Side-chain swaps in a helical minibinder against FliJ

A site made of helices that mix charged and nonpolar side chains poses a problem of balance, because a binder must cover the oily surface without stripping water from charges it cannot pair. The flagellar protein FliJ from Ruthenibacterium presented such a site to a minibinder of 64 residues. All structures and outcomes reported here were computed by a predictive model, and real binding may differ.

The target sequence was: MKKFEFSLQKMQRYKQQILDKEKALLAALQNKRDRIQNQIAGLEAFLVEQSHELQARQAKGMSAAELAGHNFIVQNTRTRLEDLRLELLNAEKELEEQRKIVMQASQEVKSIDKLEEKQLEEYQLEASRAENEERMEMLTMTK

The starting binder sequence was: SPKLANLRRRYRRDKKAEVKALKLIAIAGGGSRKMFKKELSQVREEIVDLAAQIEEQERRERAA

In silico complex, binder last:
């Protein structure tokens, strides 16, 4: 009785290696997207803090130079947010494209794994038949 | 490259913002000085991050 060997084992390993590489890239793109989100959240929190600070300073009186300085800070921060939000959209596009690549690579691995499972079942059925034939032979020898 | 050009543009803008924040700190009253110091700190954090991103992107483009 031959040991089980999957006829496409080299192709199976190759497709698994591709899937593993594409998953690693997916994880890197997720980390990039998360970094950009954290930067945006930090600037949004800073804008909220500065809005409260402005209200407190206006109640006590502010010079024209101080008000102009605050307005510059807020506008600069909003420009930085616009840049980061565009970067986030691009990162989300890259992430979605990579998800599709991983999904297709995963389906290819799944398909070849199913073929291996089918071949293994056929091998196991033949092994069971050979065992049953041997048992029947033993019974006729003892009669 | 368009990605490197964009990073360098943002870096130059933040360097200008850093200079303006320093000038505002020099002229501001006590309460407003604290506000501008927070802006300076935030801008400097982004400058450090952008410098790192520019260095990494330059490395990638040399390897290509």
């Amino acid at each position: 009785m031959k040991k089980f060997e999957f006829s496409l084992q080299k192709m199976q390993r190759y497709k698994q290696q591709i899937l593993d590489k594409e998953k690693a890239l997916l994880a890197a793109l997720q980390n990039k997207r998360d970094r950009i989100q954290n930067q945006i959240a930090g600037l949004e929190a800073f804008l909220v803090e500065q809005s409260h600070e402005l209200q407190a300073r206006q109640a006590k009186g502010m010079s024209a130079a101080e008000l102009a300085g605050h307005n510059f800070i807020v506008q600069n921060t909003r420009t930085r947010l616009e840049d980061l939000r565009l970067e986030l959209l691009n990162a989300e596009k890259e992430l979605e494209e990579q998800r599709k690549i991983v999904m297709q690579a995963s389906q290819e691995v799944k398909s070849i794994d199913k073929l291996e499972e089918k071949q293994l079942e056929e091998y196991q059925l033949e092994a069971s038949r050979a065992e049953n034939e041997e048992r029947m032979e033993m019974l006729t020898m003892t009669k | 490259s368009p990605k490197l050009a964009n990073l360098r543009r943002r870096y130059r803008r933040d360097k200008k913002a850093e200079v303006k924040a320093l000038k505002l700190i020099a002229i501001a009253g006590g309460g407003s000085r604290k506000m501008f110091k927070k802006e300076l700190s935030q801008v400097r954090e982004e400058i450090v991050d952008l410098a790192a991103q520019i260095e990494e992107q330059e490395r990638r483009e040399r390897a290509a």

The binder met the target with two helices joined by a loop. On its first helix, R9, R10 and R13 lay against target D83 and E87, while A17, K20 and L24 touched target N76, F72 and G69. Its second helix ran back across target H70, I73 and F46 toward R80. Each variant was made from, and compared with, the best design so far, called the reference. Swaps always refer to binder residues.

The variant A17D+Q42T was far inferior to the starting design by the score. Binder A17 had rested on target N76, and Q42, on the second helix, on target L43. After the swaps the binder could not be placed reliably. A carboxylate in the close quarters of an alanine may have been costly, but its effect could not be separated from that of the threonine.

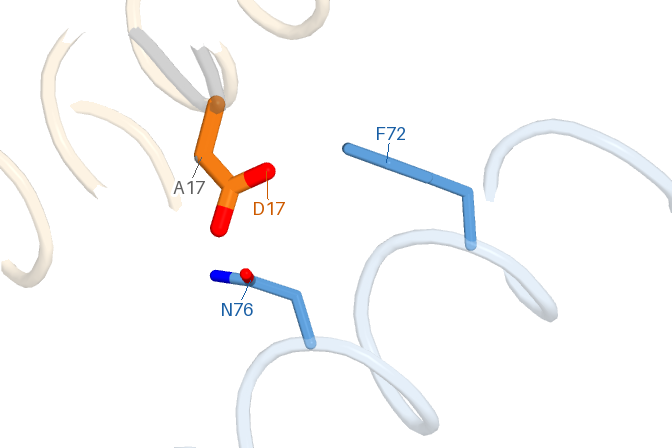
A17D overlaid on the reference pose, with the old side chain in gray, the new one in orange, and target F72 and N76 in blue. In every panel, a dashed line is a polar contact in that particular model; only those that persist from model to model count as bonds in the text.

With R9Y+L24N, predicted affinity fell steeply. Both positions lay on the first helix, where R9 had formed a salt bridge with target D83 and L24 had covered target G69. No dependable complex emerged. Tyrosine lacks the positive charge and asparagine is a polar substitute for leucine, so either swap could have been responsible.

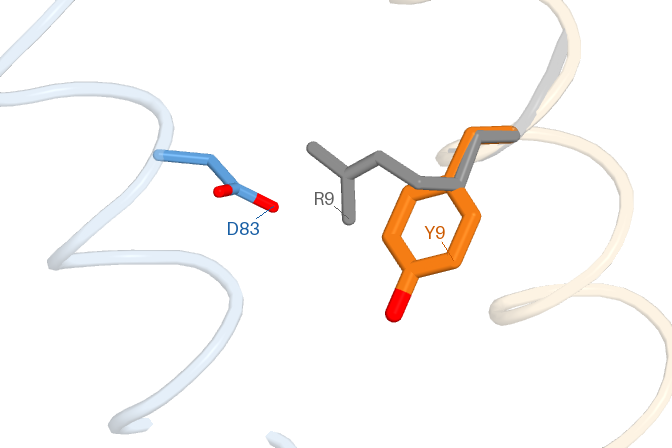
R9Y overlaid on the reference pose beside target D83.

M35L, on the second helix, gave a better predicted binder and became the reference. Methionine had touched target E53 and H70, whereas leucine lay against target F46, E49, Q50 and E53. Its compact, branched side chain probably fitted better between the aromatic ring and the carbon stems of the polar residues. Elsewhere, binder S32 gained a hydrogen bond to target H70 and binder K38 reached target F46, although binder G29, Q42 and D49 lost contacts.

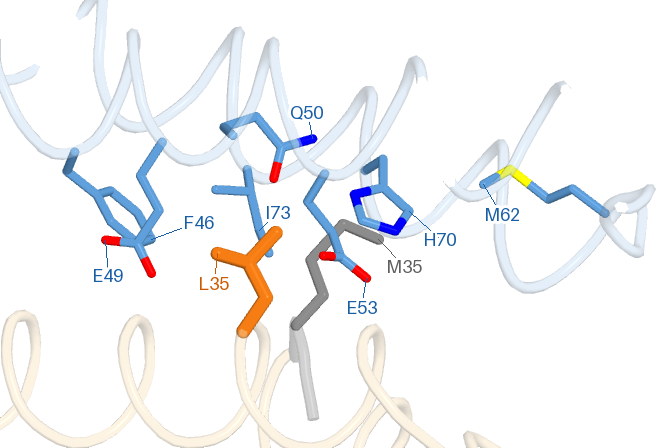
M35L among target F46, E49, Q50, E53 and H70.

L35Q was expected to hurt badly. The leucine's seat against target F46 and its neighbours gave way to a model with no trustworthy binding position. Since glutamine is similar in size to both methionine and leucine, its polar amide was the likely liability.

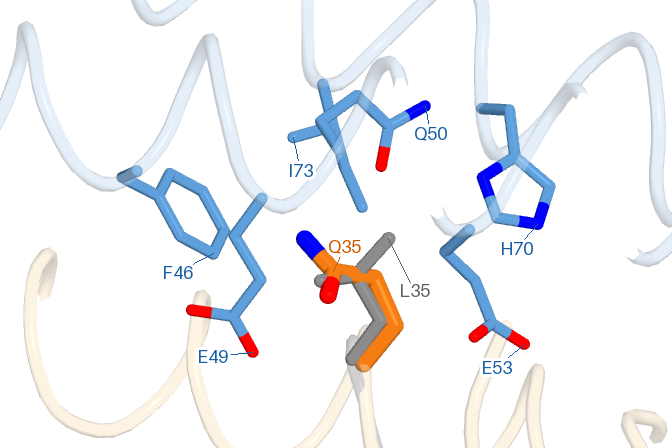
L35Q superimposed on the reference pose, with target F46, E49, Q50 and E53.

The single swap R9M produced a far poorer predicted binder. It removed the charge that had paired with target D83, and the docking became uncertain. Methionine retains much of arginine's length and flexibility, which suggested that the charged tip was what mattered at this position.

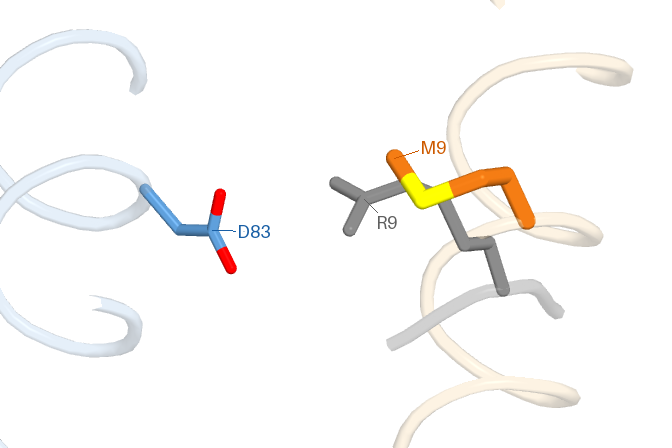
R9M beside target D83.

Predicted affinity also dropped sharply for R13Q+F36L. Binder R13 had leaned on target T79 and paired with D83, while the ring of binder F36, on the second helix, had covered target G69, H70 and I73. The variant had no well-defined placement. A charge and an aromatic ring were removed together, so this result alone could not apportion the damage.

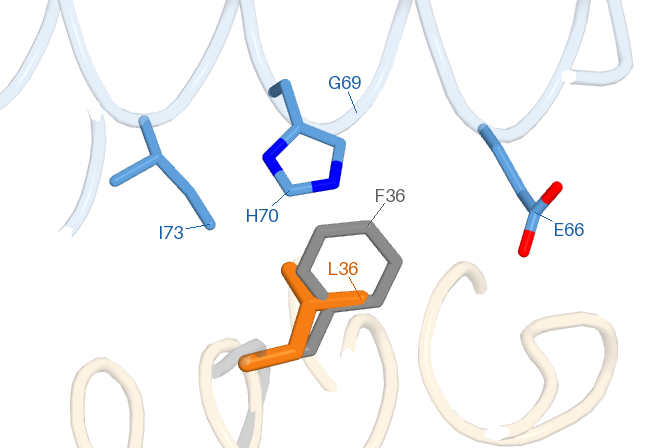
The F36L swap overlaid on the reference pose, with target E66, G69, H70 and I73.

E39D, which shortened a second-helix side chain by one methylene group, was far inferior by the score. Glutamate had stretched across target F46 and I73, hydrogen bonding to target N76 and forming a salt bridge with R80. With aspartate, the model found no convincing arrangement. The shorter stem may have held the negative charge close to nonpolar surface and out of reach of its polar partners.

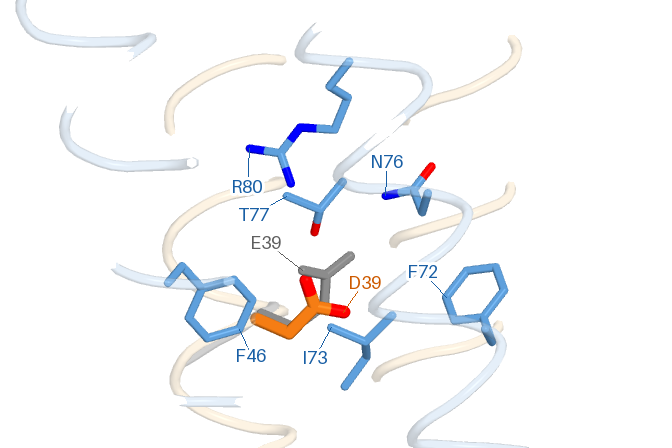
E39D placed on the reference pose among target F46, I73, N76 and R80.

The pair S32Y+E39I was expected to hurt severely. Binder S32, near the start of the second helix, had hydrogen bonded to target E66 and H70, and binder E39 had linked target N76 and R80. No reliable complex remained in which to inspect the new residues. Tyrosine may have been too large for the serine's niche, and isoleucine could not make the glutamate's polar bonds, but neither effect was isolated.

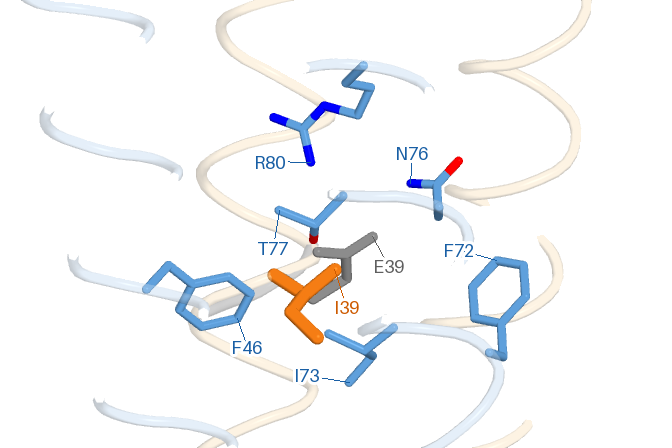
The E39I swap overlaid on the reference pose near target F46, I73, N76 and R80.

With A17M+K20I, predicted affinity rose, and both swaps joined M35L in the reference. The original residues, a turn apart on the first helix, had each touched target F72. I20 kept that contact, while M17 extended over target F72, I73 and N76. Binder L24 also reached target I73 and the backbone of binder G29 regained a hydrogen bond to target E66, although binder E39 lost its bond to target N76. A more complete nonpolar cover around target F72 plausibly explained the gain, which could be credited only to the pair.

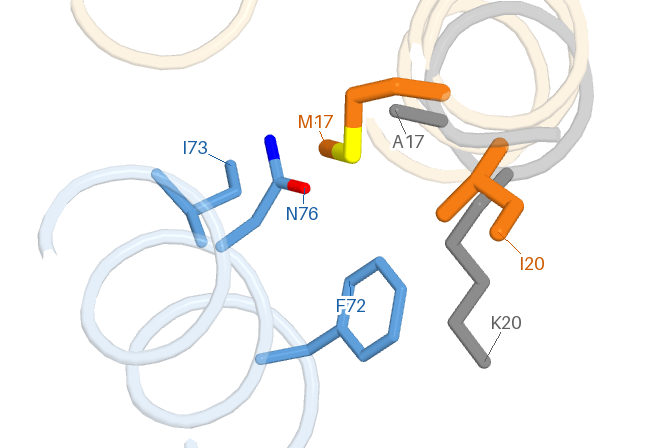
A17M+K20I against target F72, I73 and N76.

F36L alone made a much poorer predicted binder. Phenylalanine had spanned target G69, H70 and I73, but leucine only grazed target Q50 and I73. The binder shifted, losing the hydrogen bonds from its G29 to target E66 and from its S32 to target H70. Glycine leaves a shallow hollow on a helix, and a broad ring probably filled the one at target G69 better than leucine could.

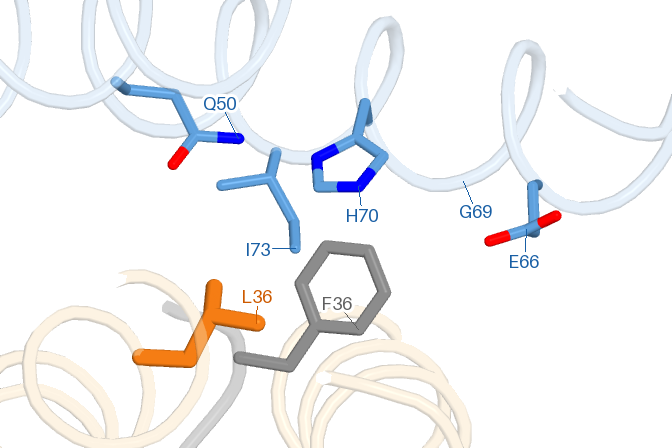
F36L with target Q50, G69, H70 and I73.

G31N+S32V, at the beginning of the second helix, was far inferior by the score. Binder G31 had only brushed target E53, while S32 had hydrogen bonded to target E53 and H70. The new asparagine bonded to target R57 and G61, and valine lay against target R57, M62 and E66. These contacts did not by themselves explain the decline. Possible costs included the missing serine hydroxyl, the loss of glycine's backbone freedom beside the loop, and reduced packing by binder L24, I27 and L35.

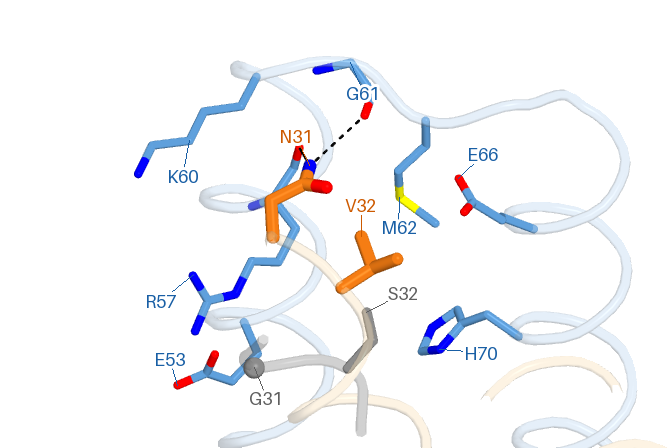
G31N+S32V with target E53, R57, G61, M62, E66 and H70.

Predicted affinity fell with D14Q on the first helix. Aspartate had made only marginal contact with target R80, whereas glutamine rested on it and hydrogen bonded to target N76. Meanwhile, binder L24 lost touch with target I73. The new bond may have failed to offset that loss, or the removal of a negative charge near the arginine.

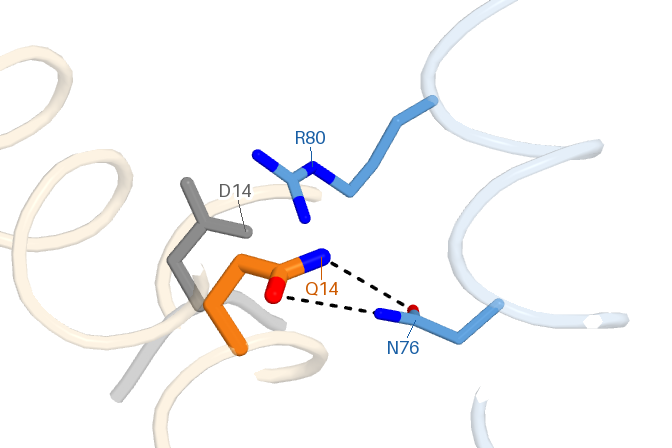
D14Q near target N76 and R80.

E39F proved superior by the score and was carried into the reference. Phenylalanine kept the glutamate's contacts with target F46 and I73 and added packing against N76, while giving up the salt bridge to target R80. An aromatic ring probably suited this largely nonpolar patch better than a carboxylate did. Other changes may have contributed, as binder R10 paired with target D83, binder S32 bonded to target E66, and binder L35 reached target I73 while M17 and L24 withdrew from it.

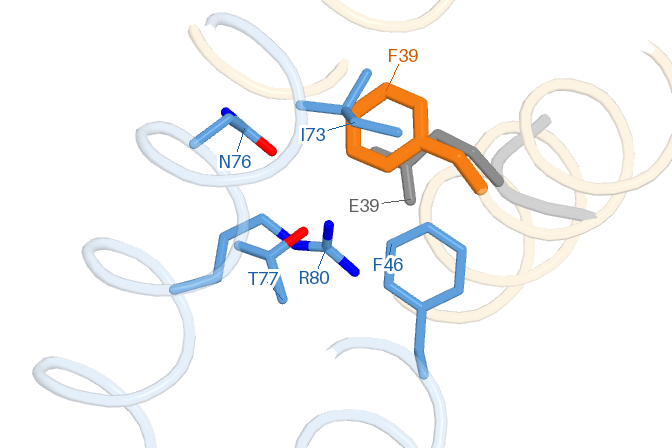
E39F among target F46, I73, N76 and R80.

L24E was expected to hurt. Leucine had covered target G69, but glutamate found no lasting partner, and nearby binder I27 lost its contact with target A65. A glycine offers no side chain to complement a charge, so this spot appeared better served by a hydrocarbon group.

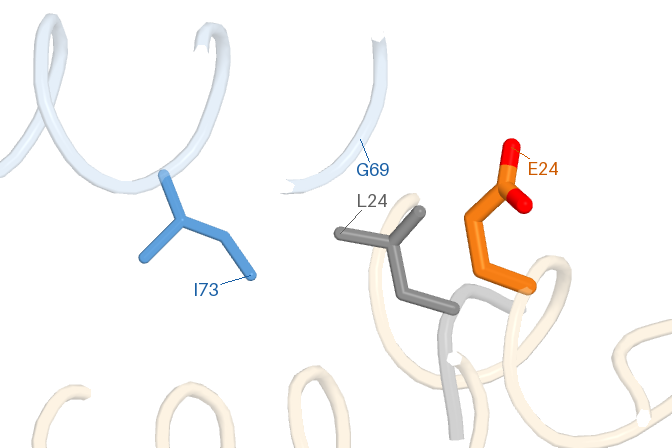
L24E beside target G69 and I73.

The loop swap G29S left predicted affinity essentially unchanged and was not retained. Glycine had lain at the edge of contact with target R57 and E66. Serine made a backbone hydrogen bond to target E66, but binder S32 lost its own bond to that residue, in what may have been an even exchange.

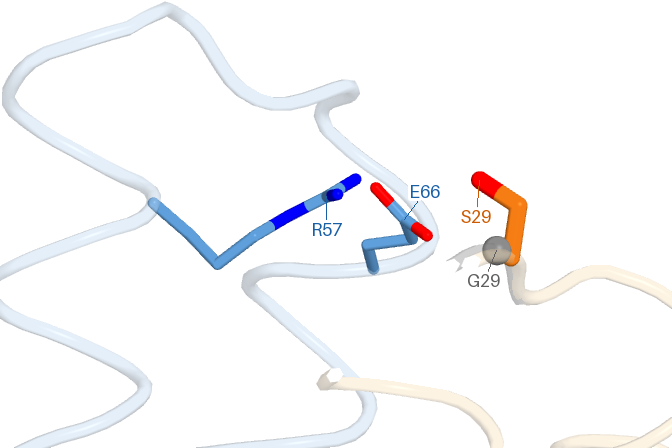
G29S near target R57 and E66.

L35I was about level by the score, so leucine stayed in the reference. Isoleucine preserved the contacts with target F46, E49, Q50 and E53 and touched H70 in place of I73. The position evidently accepted either branching pattern in a nonpolar side chain of this size.

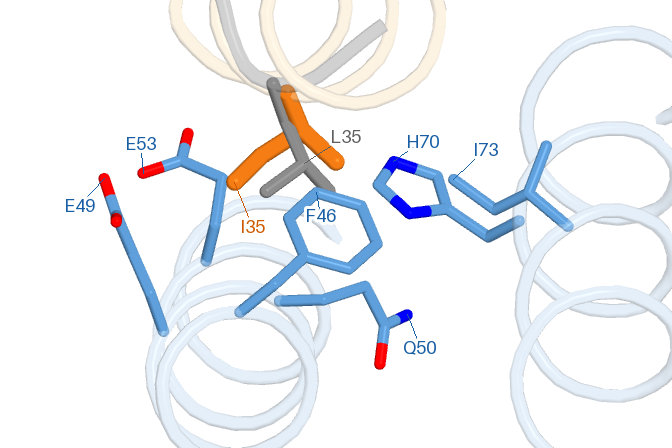
L35I among target F46, E49, Q50, E53, H70 and I73.

F36L, now made in the reference containing F39, again gave a poorer predicted binder, though by a smaller margin. Leucine held on to target I73 but not to G69 or H70, and binder L24 and I27 slipped off target G69 and A65, respectively. The ring at binder position 39 may have cushioned the loss, but it did not replace the ring at 36.

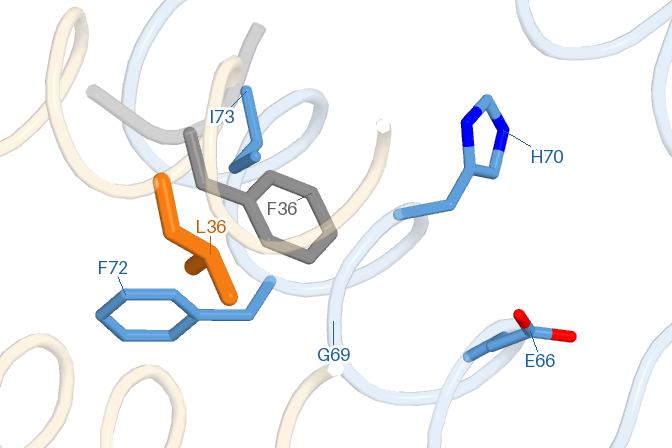
F36L with target G69, H70, F72 and I73.

F39S was expected neither to help nor to hurt appreciably, and phenylalanine was kept. Serine still touched target F46 and I73, though not N76, and binder M17 and L24 returned to target I73. This tolerance of a small residue suggested that E39F had owed as much to removing a charge as to adding a ring. It also implied that shortness alone had not been the problem with aspartate.

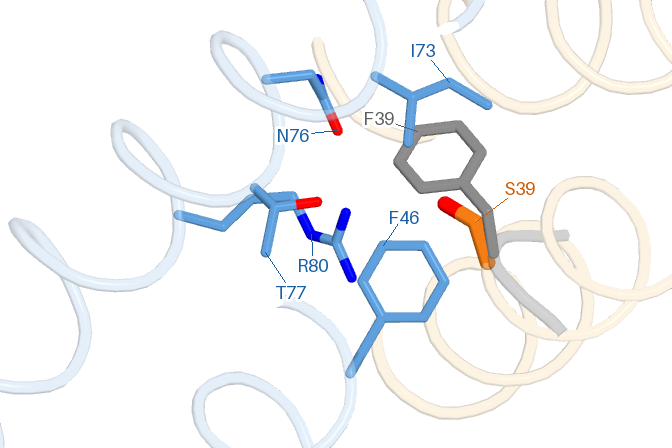
F39S beside target F46, I73 and N76.

For R13W+F39M, predicted affinity fell by a wide margin. Binder R13 had formed a salt bridge with target D83, and F39 had covered target F46, I73 and N76. The variant could not be docked with any certainty. Because position 39 had tolerated serine, the exchange of arginine for bulky, neutral tryptophan was the more likely cause, although it was not tested alone.

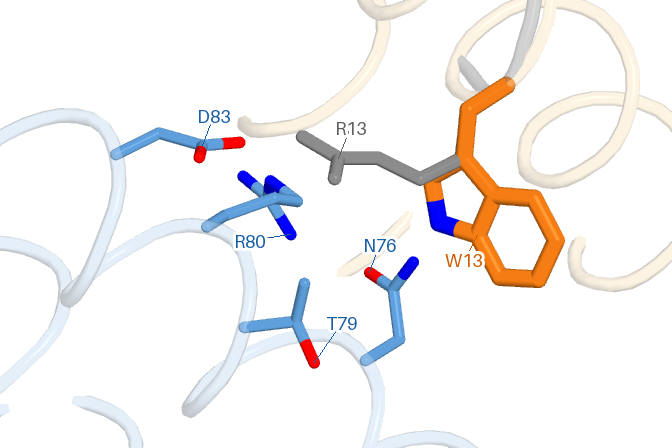
The R13W swap overlaid on the reference pose, with target N76, T79, R80 and D83.

The best design overall carried A17M+K20I+M35L+E39F. It was far superior to the starting design by the score, and its interface was predicted with confidence.

Its sequence was: SPKLANLRRRYRRDKKMEVIALKLIAIAGGGSRKLFKKFLSQVREEIVDLAAQIEEQERRERAA

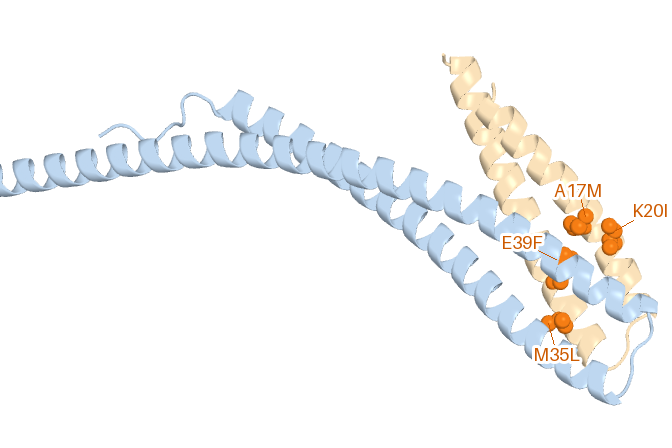
The whole final complex, with the target in pale blue, the binder in pale orange, and the side chains from A17M+K20I+M35L+E39F as orange spheres.

Taken together, the predictions favored a nonpolar centre flanked by complementary charges. On the binder's second helix, the centre called for leucine or isoleucine at 35 against target F46, phenylalanine at 36 over target G69, H70 and I73, and an uncharged residue at 39, where phenylalanine and serine served about equally. On the first helix, methionine at 17 and isoleucine at 20 were favored as a pair around target F72, along with leucine at 24 over target G69. Toward one end, target D83 and E87 were met by binder arginines at 9, 10 and 13, with direct evidence for R9, indirect evidence for R13 and only modelled contacts for R10. Toward the other, binder S32 supplied hydrogen bonds to target E53, E66 and H70, though it was never swapped alone.

The predictions disfavored removing the charge at binder position 9, replacing the ring at 36 with leucine, placing a polar amide at 35, putting an acid at 24 or 39, and exchanging the aspartate at 14 for glutamine. Additional hydrogen bonds at the margins were not enough to raise predicted affinity, whereas each improvement came with a nonpolar side chain placed against target F46 or F72.